Biochemist: The surface this 89-residue minibinder covers is a stretch of strands, with neighbouring helices and loops, on ferrous iron transport protein A from Micrococcales.

The target sequence is MNLDEWPVGRDALIRNVEGPPRLAELGVRPGGAIRVVQAAAHGAKVVALGADRFALDGATCRGIEVAAAGQVTP

The starting binder is SRLGLSEEQVELIERVAEEYAGRYGVSEERAERARREGVSELRFSRLLGRLPRAVREEVERRYAEEEDPFRIPLAIYRALREIVREARQ

The two are predicted to dock like this:
């Protein structure tokens, strides 16, 4: 399941990221926790990684594979 | 002022606003660039943590109204500038 499909307010664990390397530099990496804080127009979202927030467009969200928080990480 | 801000607090808010603008770029053009790139970092946790709680909450209320999340940095900057201006009148 990708972040574009993920429910607002539900914590997620990042499984895989396909996108520009800037995402990893910002902390969007496998093993990290992420939460969709707000859904917006055209599939854009505000997401939270700890105390920081990012705006991601729908295409970027579709490249972030997630699972329910509390899953065993590799 | 409406938020009960001291002159020292107003000066802090102004410094935070300028630091934010310098670091992230706060213009319609930067918002459009971020939109095309598909990612915009807001990075406000450390900067907003320096603000009085009432100010941080007011800024958050103002940018929560922003329908386009790629314009949130501009909304944050505008909110901080408005708070400073109001406090000095």
């Amino acid at each position: 399941m990708n972040l574009d499909e993920w429910p607002v307010g539900r914590d997620a664990l990042i499984r895989n990221v396909e996108g520009p390397p800037r995402l990893a530099e910002l902390g969007v990496r496998p093993g990290g926790a992420i939460r969709v804080v707000q859904a917006a127009a055209h599939g854009a979202k505000v997401v939270a990684l700890g105390a920081d927030r990012f705006a991601l467009d729908g295409a970027t969200c579709r490249g972030i594979e997630v699972a329910a928080a509390g899953q065993v990480t590799p | 002022s409406r938020l009960g801000l001291s002159e020292e607090q107003v000066e802090l808010i102004e410094r935070v606003a300028e630091e934010y603008a310098g670091r992230y770029g706060v213009s319609e053009e930067r918002a459009e660039r971020a939109r095309r790139e598909g990612v915009s970092e807001l990075r406000f946790s450390r900067l907003l943590g320096r603000l009085p709680r009432a100010v941080r909450e007011e800024v958050e209320r103002r940018y929560a109204e922003e329908e386009d999340p790629f314009r949130i940095p501009l909304a944050i900057y505008r909110a901080l500038r408005e708070i400073v201006r109001e406090a000095r009148q």

How do they meet?

Structural biologist: Binder residues 38 to 42 pair backbone to backbone with target residues 53 to 57, while Pro69 and Phe70, in the binder's fourth helix, rest on the target's strands. All the structures and outcomes here are computed, and none is measured. Each trial mutates the best binder so far, the parent sequence.

Biochemist: What does Tyr63Ala/Pro69Leu do?

Structural biologist: It is predicted to be harmless, and the parent stays. Position 63 has no lasting target contact either way. Leu69 keeps proline's contacts with target Ala40 and Ala44 and reaches Lys45, Val46 and Ala55, while binder Ser45 loses its hydrogen bond to target Asp52.

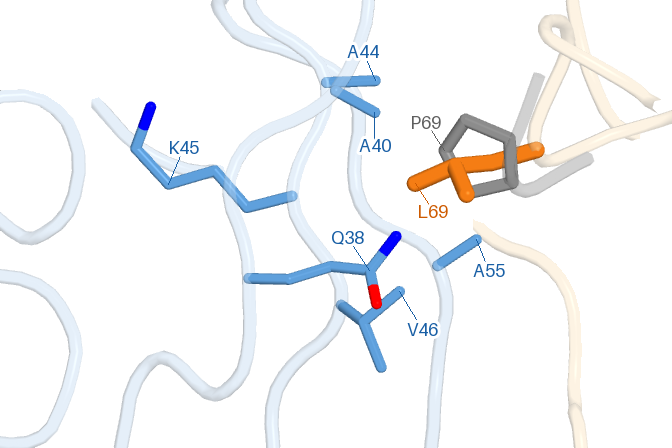
Pro69Leu near target Ala40, Ala44, Lys45, Val46 and Ala55, with the old side chain gray, the new one orange and target residues blue. Throughout, dashed lines are the polar contacts of just the one model drawn; only those that persist from model to model count as bonds in the text.

Biochemist: And Pro69Ile/Phe70Leu, both in the fourth helix?

Structural biologist: That underperforms badly in silico, with no reliable binding geometry. The parent's Phe70 lies across target Ala55, Leu56 and Asp57. Leucine may cover them poorly, or beta-branched Ile69 may strain the helix.

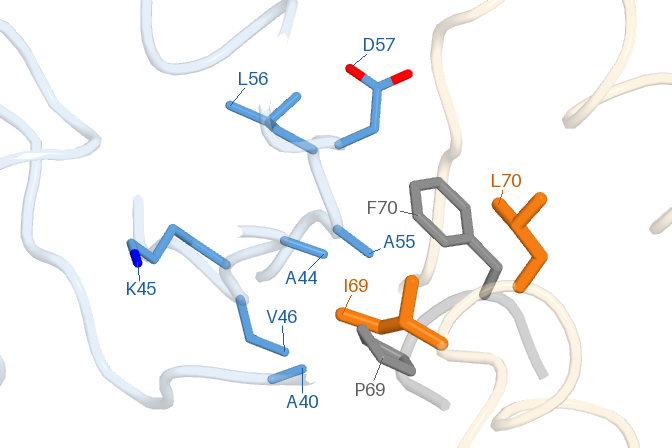
Pro69Ile/Phe70Leu beside target Ala40, Ala44, Ala55, Leu56 and Asp57.

Biochemist: What about Arg43Lys/Ala64Gln?

Structural biologist: The prediction is essentially unchanged, so the parent stands. Arg43, on the binder's strand, only grazes target Asp52 and Arg53; lysine keeps the charge, leans on Asp52 and bonds to Arg53 through the backbone. Gln64 just brushes target Gln38, and binder Ser45 again loses its bond to Asp52.

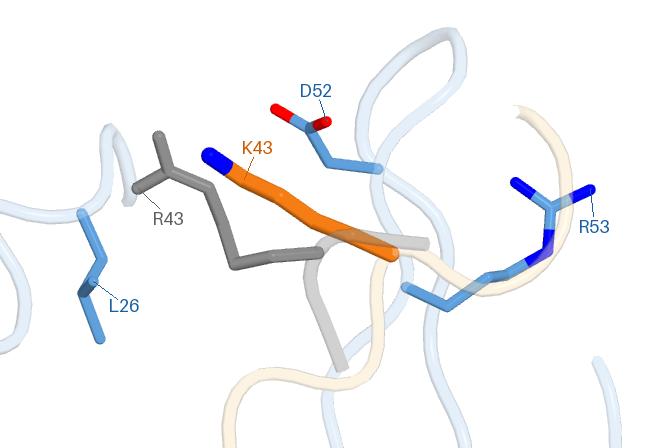
Arg43Lys with target Leu26, Asp52 and Arg53.

Biochemist: How does Val39Pro/Arg43Asp fare along that strand?

Structural biologist: It is predicted to be very harmful, leaving no trustworthy pose. Val39 normally nestles against target Arg22, Leu23 and Leu56. Proline probably distorts the strand, and Asp43 could also be repelled by target Asp52.

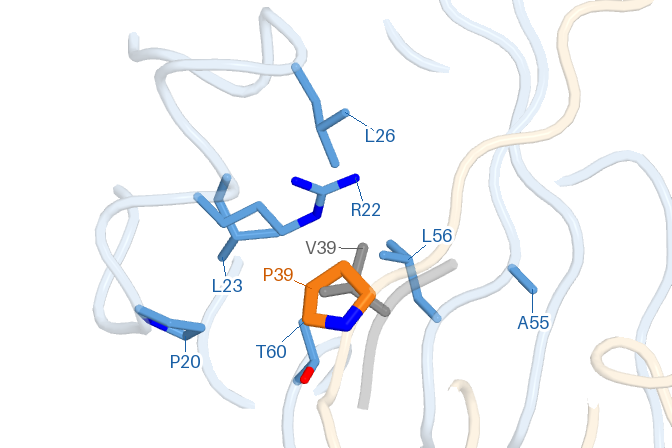
Val39Pro among target Arg22, Leu23 and Leu56.

Biochemist: Next is Ala31Ile/Leu42Ile.

Structural biologist: This outperforms the parent in silico and replaces it. Ile42 keeps leucine's backbone bond to target Arg53 and its contacts with Arg53 and Phe54, adding Val46 and Ala55. Binder Pro69 now reaches Val46, and binder Arg43 settles against Arg53 despite their like charges. Isoleucine suits strands, but Ile31, in the second helix and without steady target contact, could help through the fold.

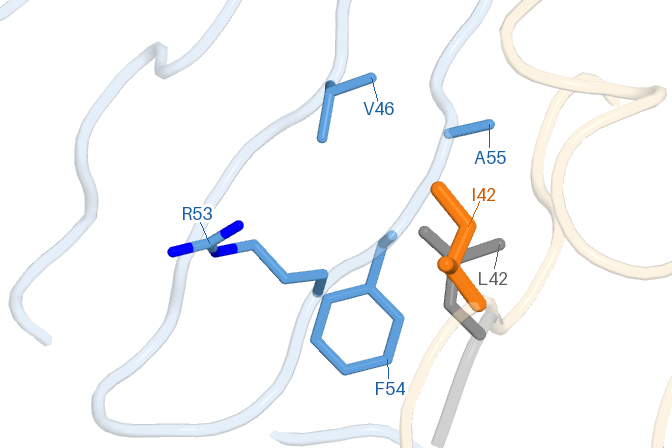
Leu42Ile against target Val46, Arg53, Phe54 and Ala55.

Biochemist: What comes of Glu41Ile/Ser45Gly?

Structural biologist: The pair is predicted to be helpful and becomes the parent. Glu41 was touching target Phe54; isoleucine touches Leu26 too, and plausibly suits these nonpolar residues better than a charge does. In the following loop, Gly45 keeps the backbone bond to target Asp52 but gives up serine's other bond there and its contact with Ala51. Binder Val39 loses target Leu23. Either mutation could account for the gain.

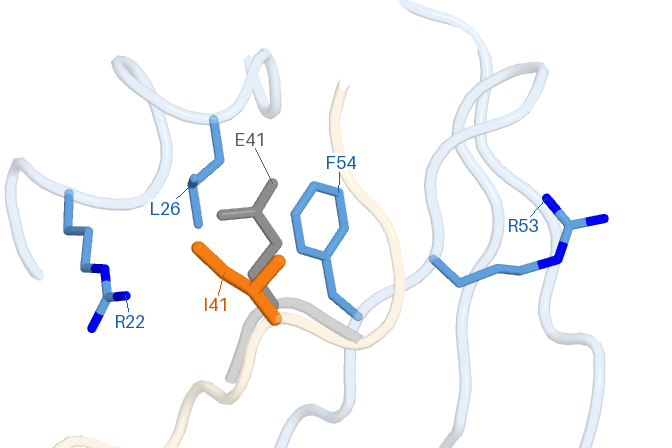
Glu41Ile next to target Leu26 and Phe54.

Biochemist: And Gly38Glu/Phe44Val, in the loops flanking the strand?

Structural biologist: They underperform severely in silico, and no dependable complex emerges. Gly38 makes backbone bonds to target Asp57 and Thr60, where a side chain may not fit. Valine would also cover less of target Leu26, Asp52 and Phe54 than Phe44 does.

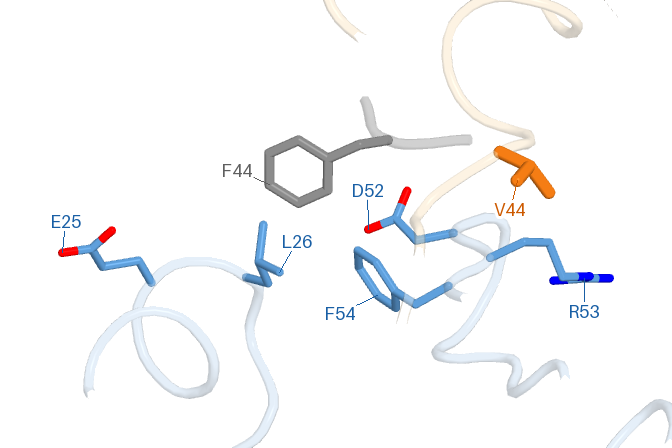
Phe44Val laid onto the parent's pose, near target Leu26, Asp52 and Phe54.

Biochemist: What happens with Ile41Trp/Ile42Glu?

Structural biologist: The predicted harm is large. Trp41 leaves target Leu26 and Phe54 for Arg22. Glu42 only skims Arg53 and Phe54, and the backbone bonds from binder positions 42 and 43 to Arg53 disappear. Bulk at 41 and charge at 42 may both loosen the strand pairing.

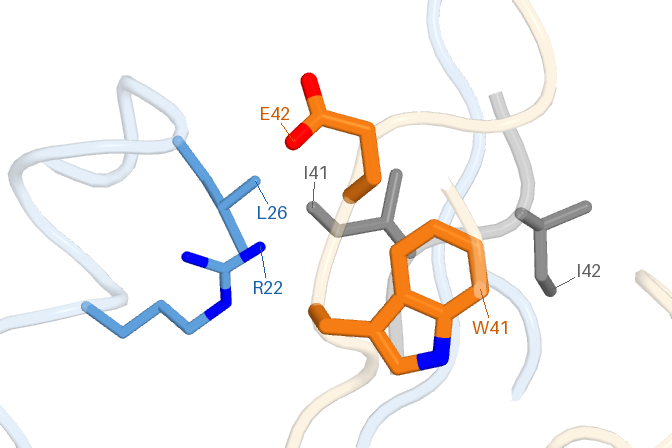
Ile41Trp/Ile42Glu with target Arg22 and Leu26, the old binder laid onto the new pose.

Biochemist: How about Gly38Lys/Phe44Ile?

Structural biologist: This variant underperforms by a wide margin in silico. Lys38 forms a salt bridge with target Asp57, but glycine's backbone bonds to Asp57 and Thr60 vanish, apparently a poor trade. Ile44 keeps target Asp52 and Phe54, yet both it and binder Ile41 lose Leu26.

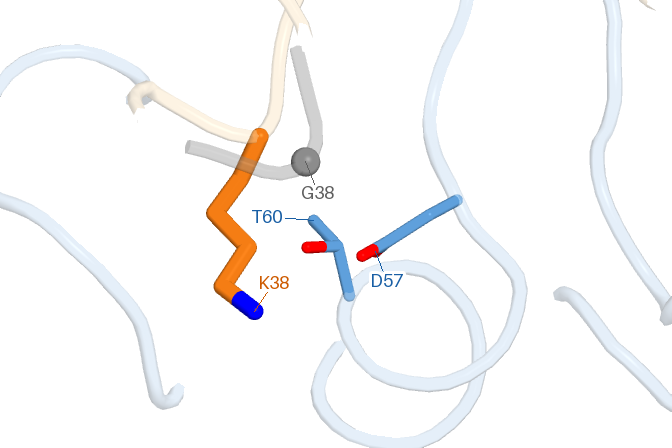
Gly38Lys beside target Asp57 and Thr60.

Biochemist: And Arg35Asp/Ile41Trp?

Structural biologist: It is predicted to be harmful. Asp35, in the second helix, loses arginine's faint contact with target Asp57. Trp41 spreads beyond target Leu26 and Phe54 to Pro20, Arg22, Leu23 and Leu56, but the strand slips: binder Ser40 now pairs with Asp57 and Ile42 with Ala55. The Gly38 bonds go, as does binder Glu37's salt bridge to target Arg22. The large ring seems to fit only by displacing the binder.

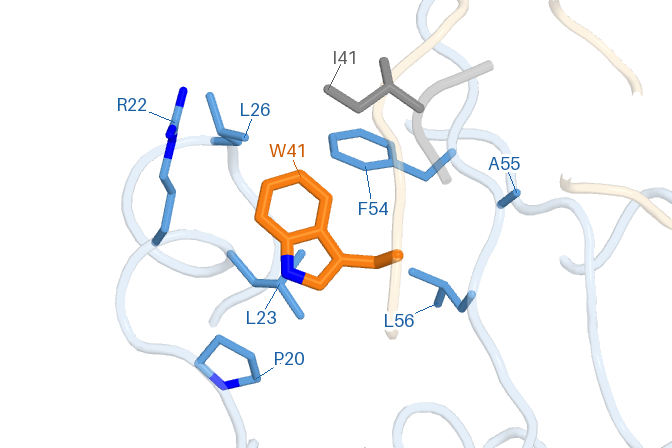
Ile41Trp among target Pro20, Arg22, Leu23, Leu26, Phe54 and Leu56, the old binder laid onto the new pose.

Biochemist: What does Arg43Ile/Phe44Asn give?

Structural biologist: It underperforms in silico. Ile43 preserves the backbone bond and contact with target Arg53 while removing the like charge. Asn44, however, hardly reaches target Asp52 and abandons Leu26 and Phe54, the likelier source of the loss.

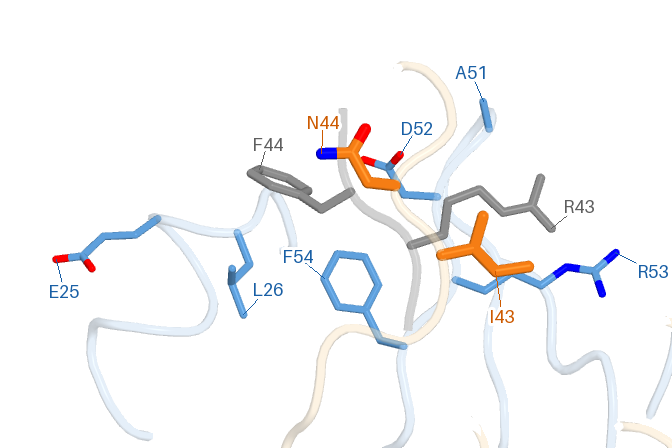
Arg43Ile/Phe44Asn near target Leu26, Asp52, Arg53 and Phe54.

Biochemist: In the fourth helix, what of Phe70Met/Ile72Val?

Structural biologist: They are predicted to be strongly harmful, with no convincing placement of the binder. Ile72 had only brushed target Val46, though it may support the fold. Both pairs that replace Phe70 lose the pose, suggesting that its flat ring matters against target Ala55, Leu56 and Asp57, although it never changes alone.

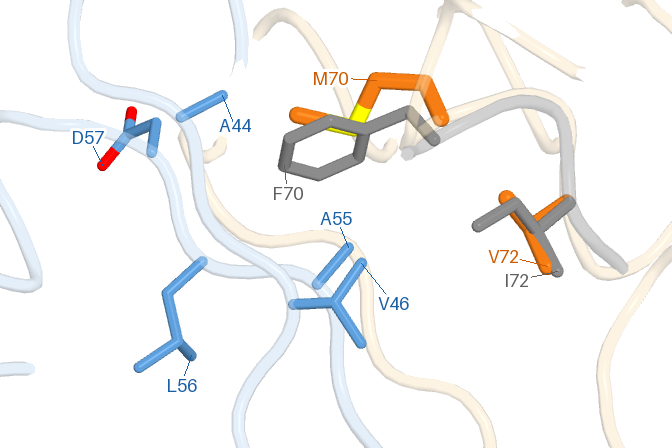
Phe70Met/Ile72Val laid onto the parent's pose, beside target Val46, Ala55, Leu56 and Asp57.

Biochemist: And Ile42Leu/Phe44Arg?

Structural biologist: That is predicted to be harmless, though the parent is kept. Leu42 makes the same contacts as isoleucine, so the earlier gain need not have come from branching here. Arg44 loses target Phe54 but still lies along Leu26, adding a salt bridge to Asp52 and a hydrogen bond to Glu25's backbone. Its length and charge may make up for the ring.

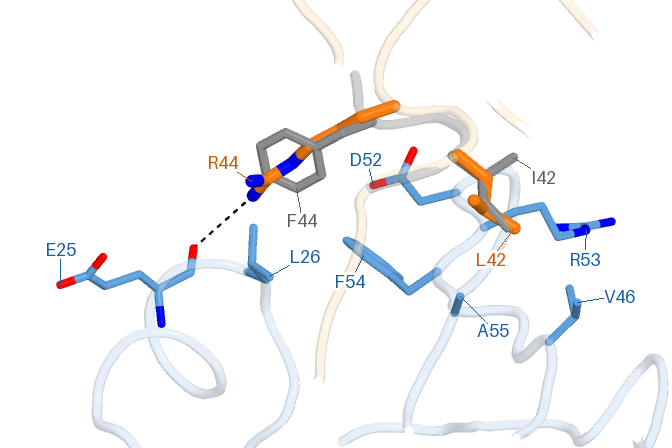
Ile42Leu/Phe44Arg with target Glu25, Leu26, Val46, Asp52, Arg53 and Phe54.

Biochemist: Where does Glu37Ile/Ile41Leu land?

Structural biologist: It underperforms the parent in silico. Ile37, in the second helix, trades the salt bridge with target Arg22 for contact with Pro20. Leu41 keeps target Leu26 and Phe54 and adds Asp52, and binder Val39 regains Leu23. The missing salt bridge is a plausible cause, though leucine may suit the strand less well.

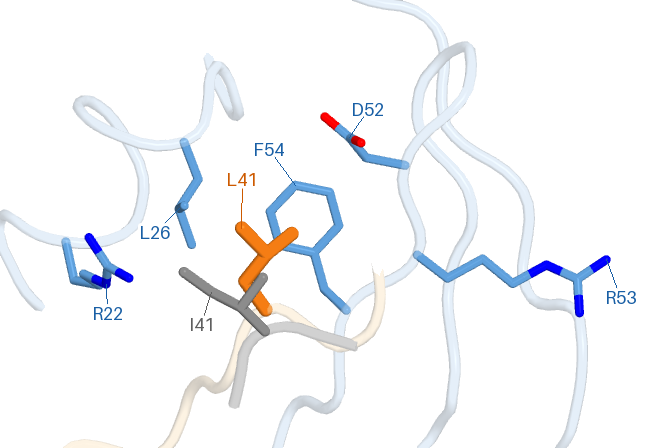
Ile41Leu near target Leu26, Asp52 and Phe54.

Biochemist: What about Val39Ile/Pro69Asp?

Structural biologist: The pair is predicted to do great harm, and no credible pose remains. Asp69 would put a charge where proline meets nonpolar target Ala40, Ala44 and Val46. Ile39 might also crowd the spot where valine touches target Leu56.

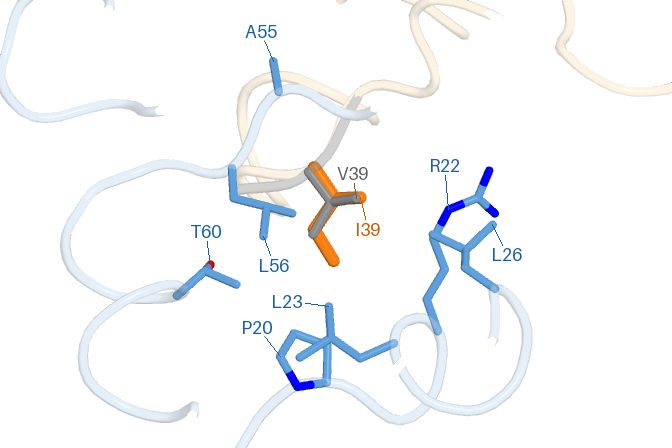
Val39Ile beside target Arg22, Leu23 and Leu56.

Biochemist: And Ile41Phe/Arg43Met?

Structural biologist: It underperforms heavily in silico. Phe41 keeps target Leu26 and Phe54 and adds Asp52, but binder Phe44 loses those very residues, as though the rings compete for one space. Met43 retains only the backbone bond to target Arg53.

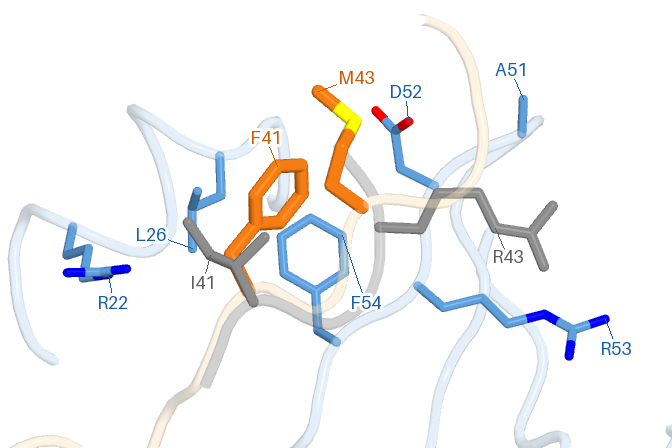
Ile41Phe/Arg43Met with target Leu26, Asp52, Arg53 and Phe54.

Biochemist: Which design comes out best?

Structural biologist: The one carrying Ala31Ile/Glu41Ile/Leu42Ile/Ser45Gly, which far outperforms the start in silico and has a confidently predicted interface.

Its sequence is SRLGLSEEQVELIERVAEEYAGRYGVSEERIERARREGVSIIRFGRLLGRLPRAVREEVERRYAEEEDPFRIPLAIYRALREIVREARQ

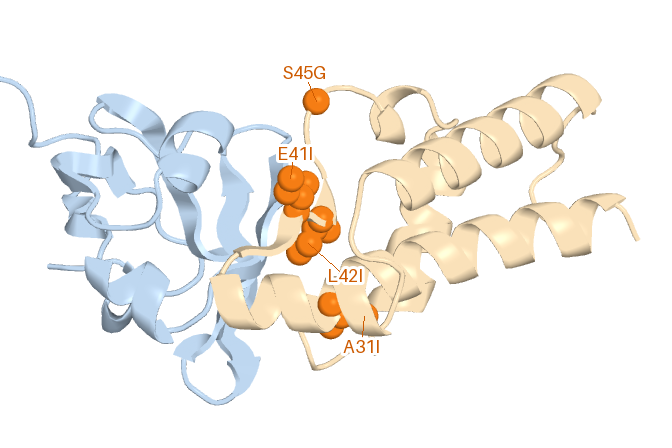
The final complex, with the target pale blue, the binder pale orange and side chains that differ from the start as orange spheres.

Biochemist: So what does this target want from a binder?

Structural biologist: The mutations come in pairs, so individual preferences are inferences. The predictions favor a strand held in register with target residues 53 to 57, with Gly38 bonding to target Asp57 and Thr60, and Glu37 pairing with target Arg22. They favor Val39 against target Leu56, Ile41 against Leu26 and Phe54, and isoleucine or leucine at 42 against Val46 and Ala55. Position 44 does best with phenylalanine or arginine, long enough to reach target Leu26, and glycine serves at 45. In the fourth helix, they favor proline or leucine at 69 and phenylalanine at 70. They weigh against side chains at 38, proline in the strand, aromatic rings at 41, acidic residues at 42 or 69, and short side chains at 44.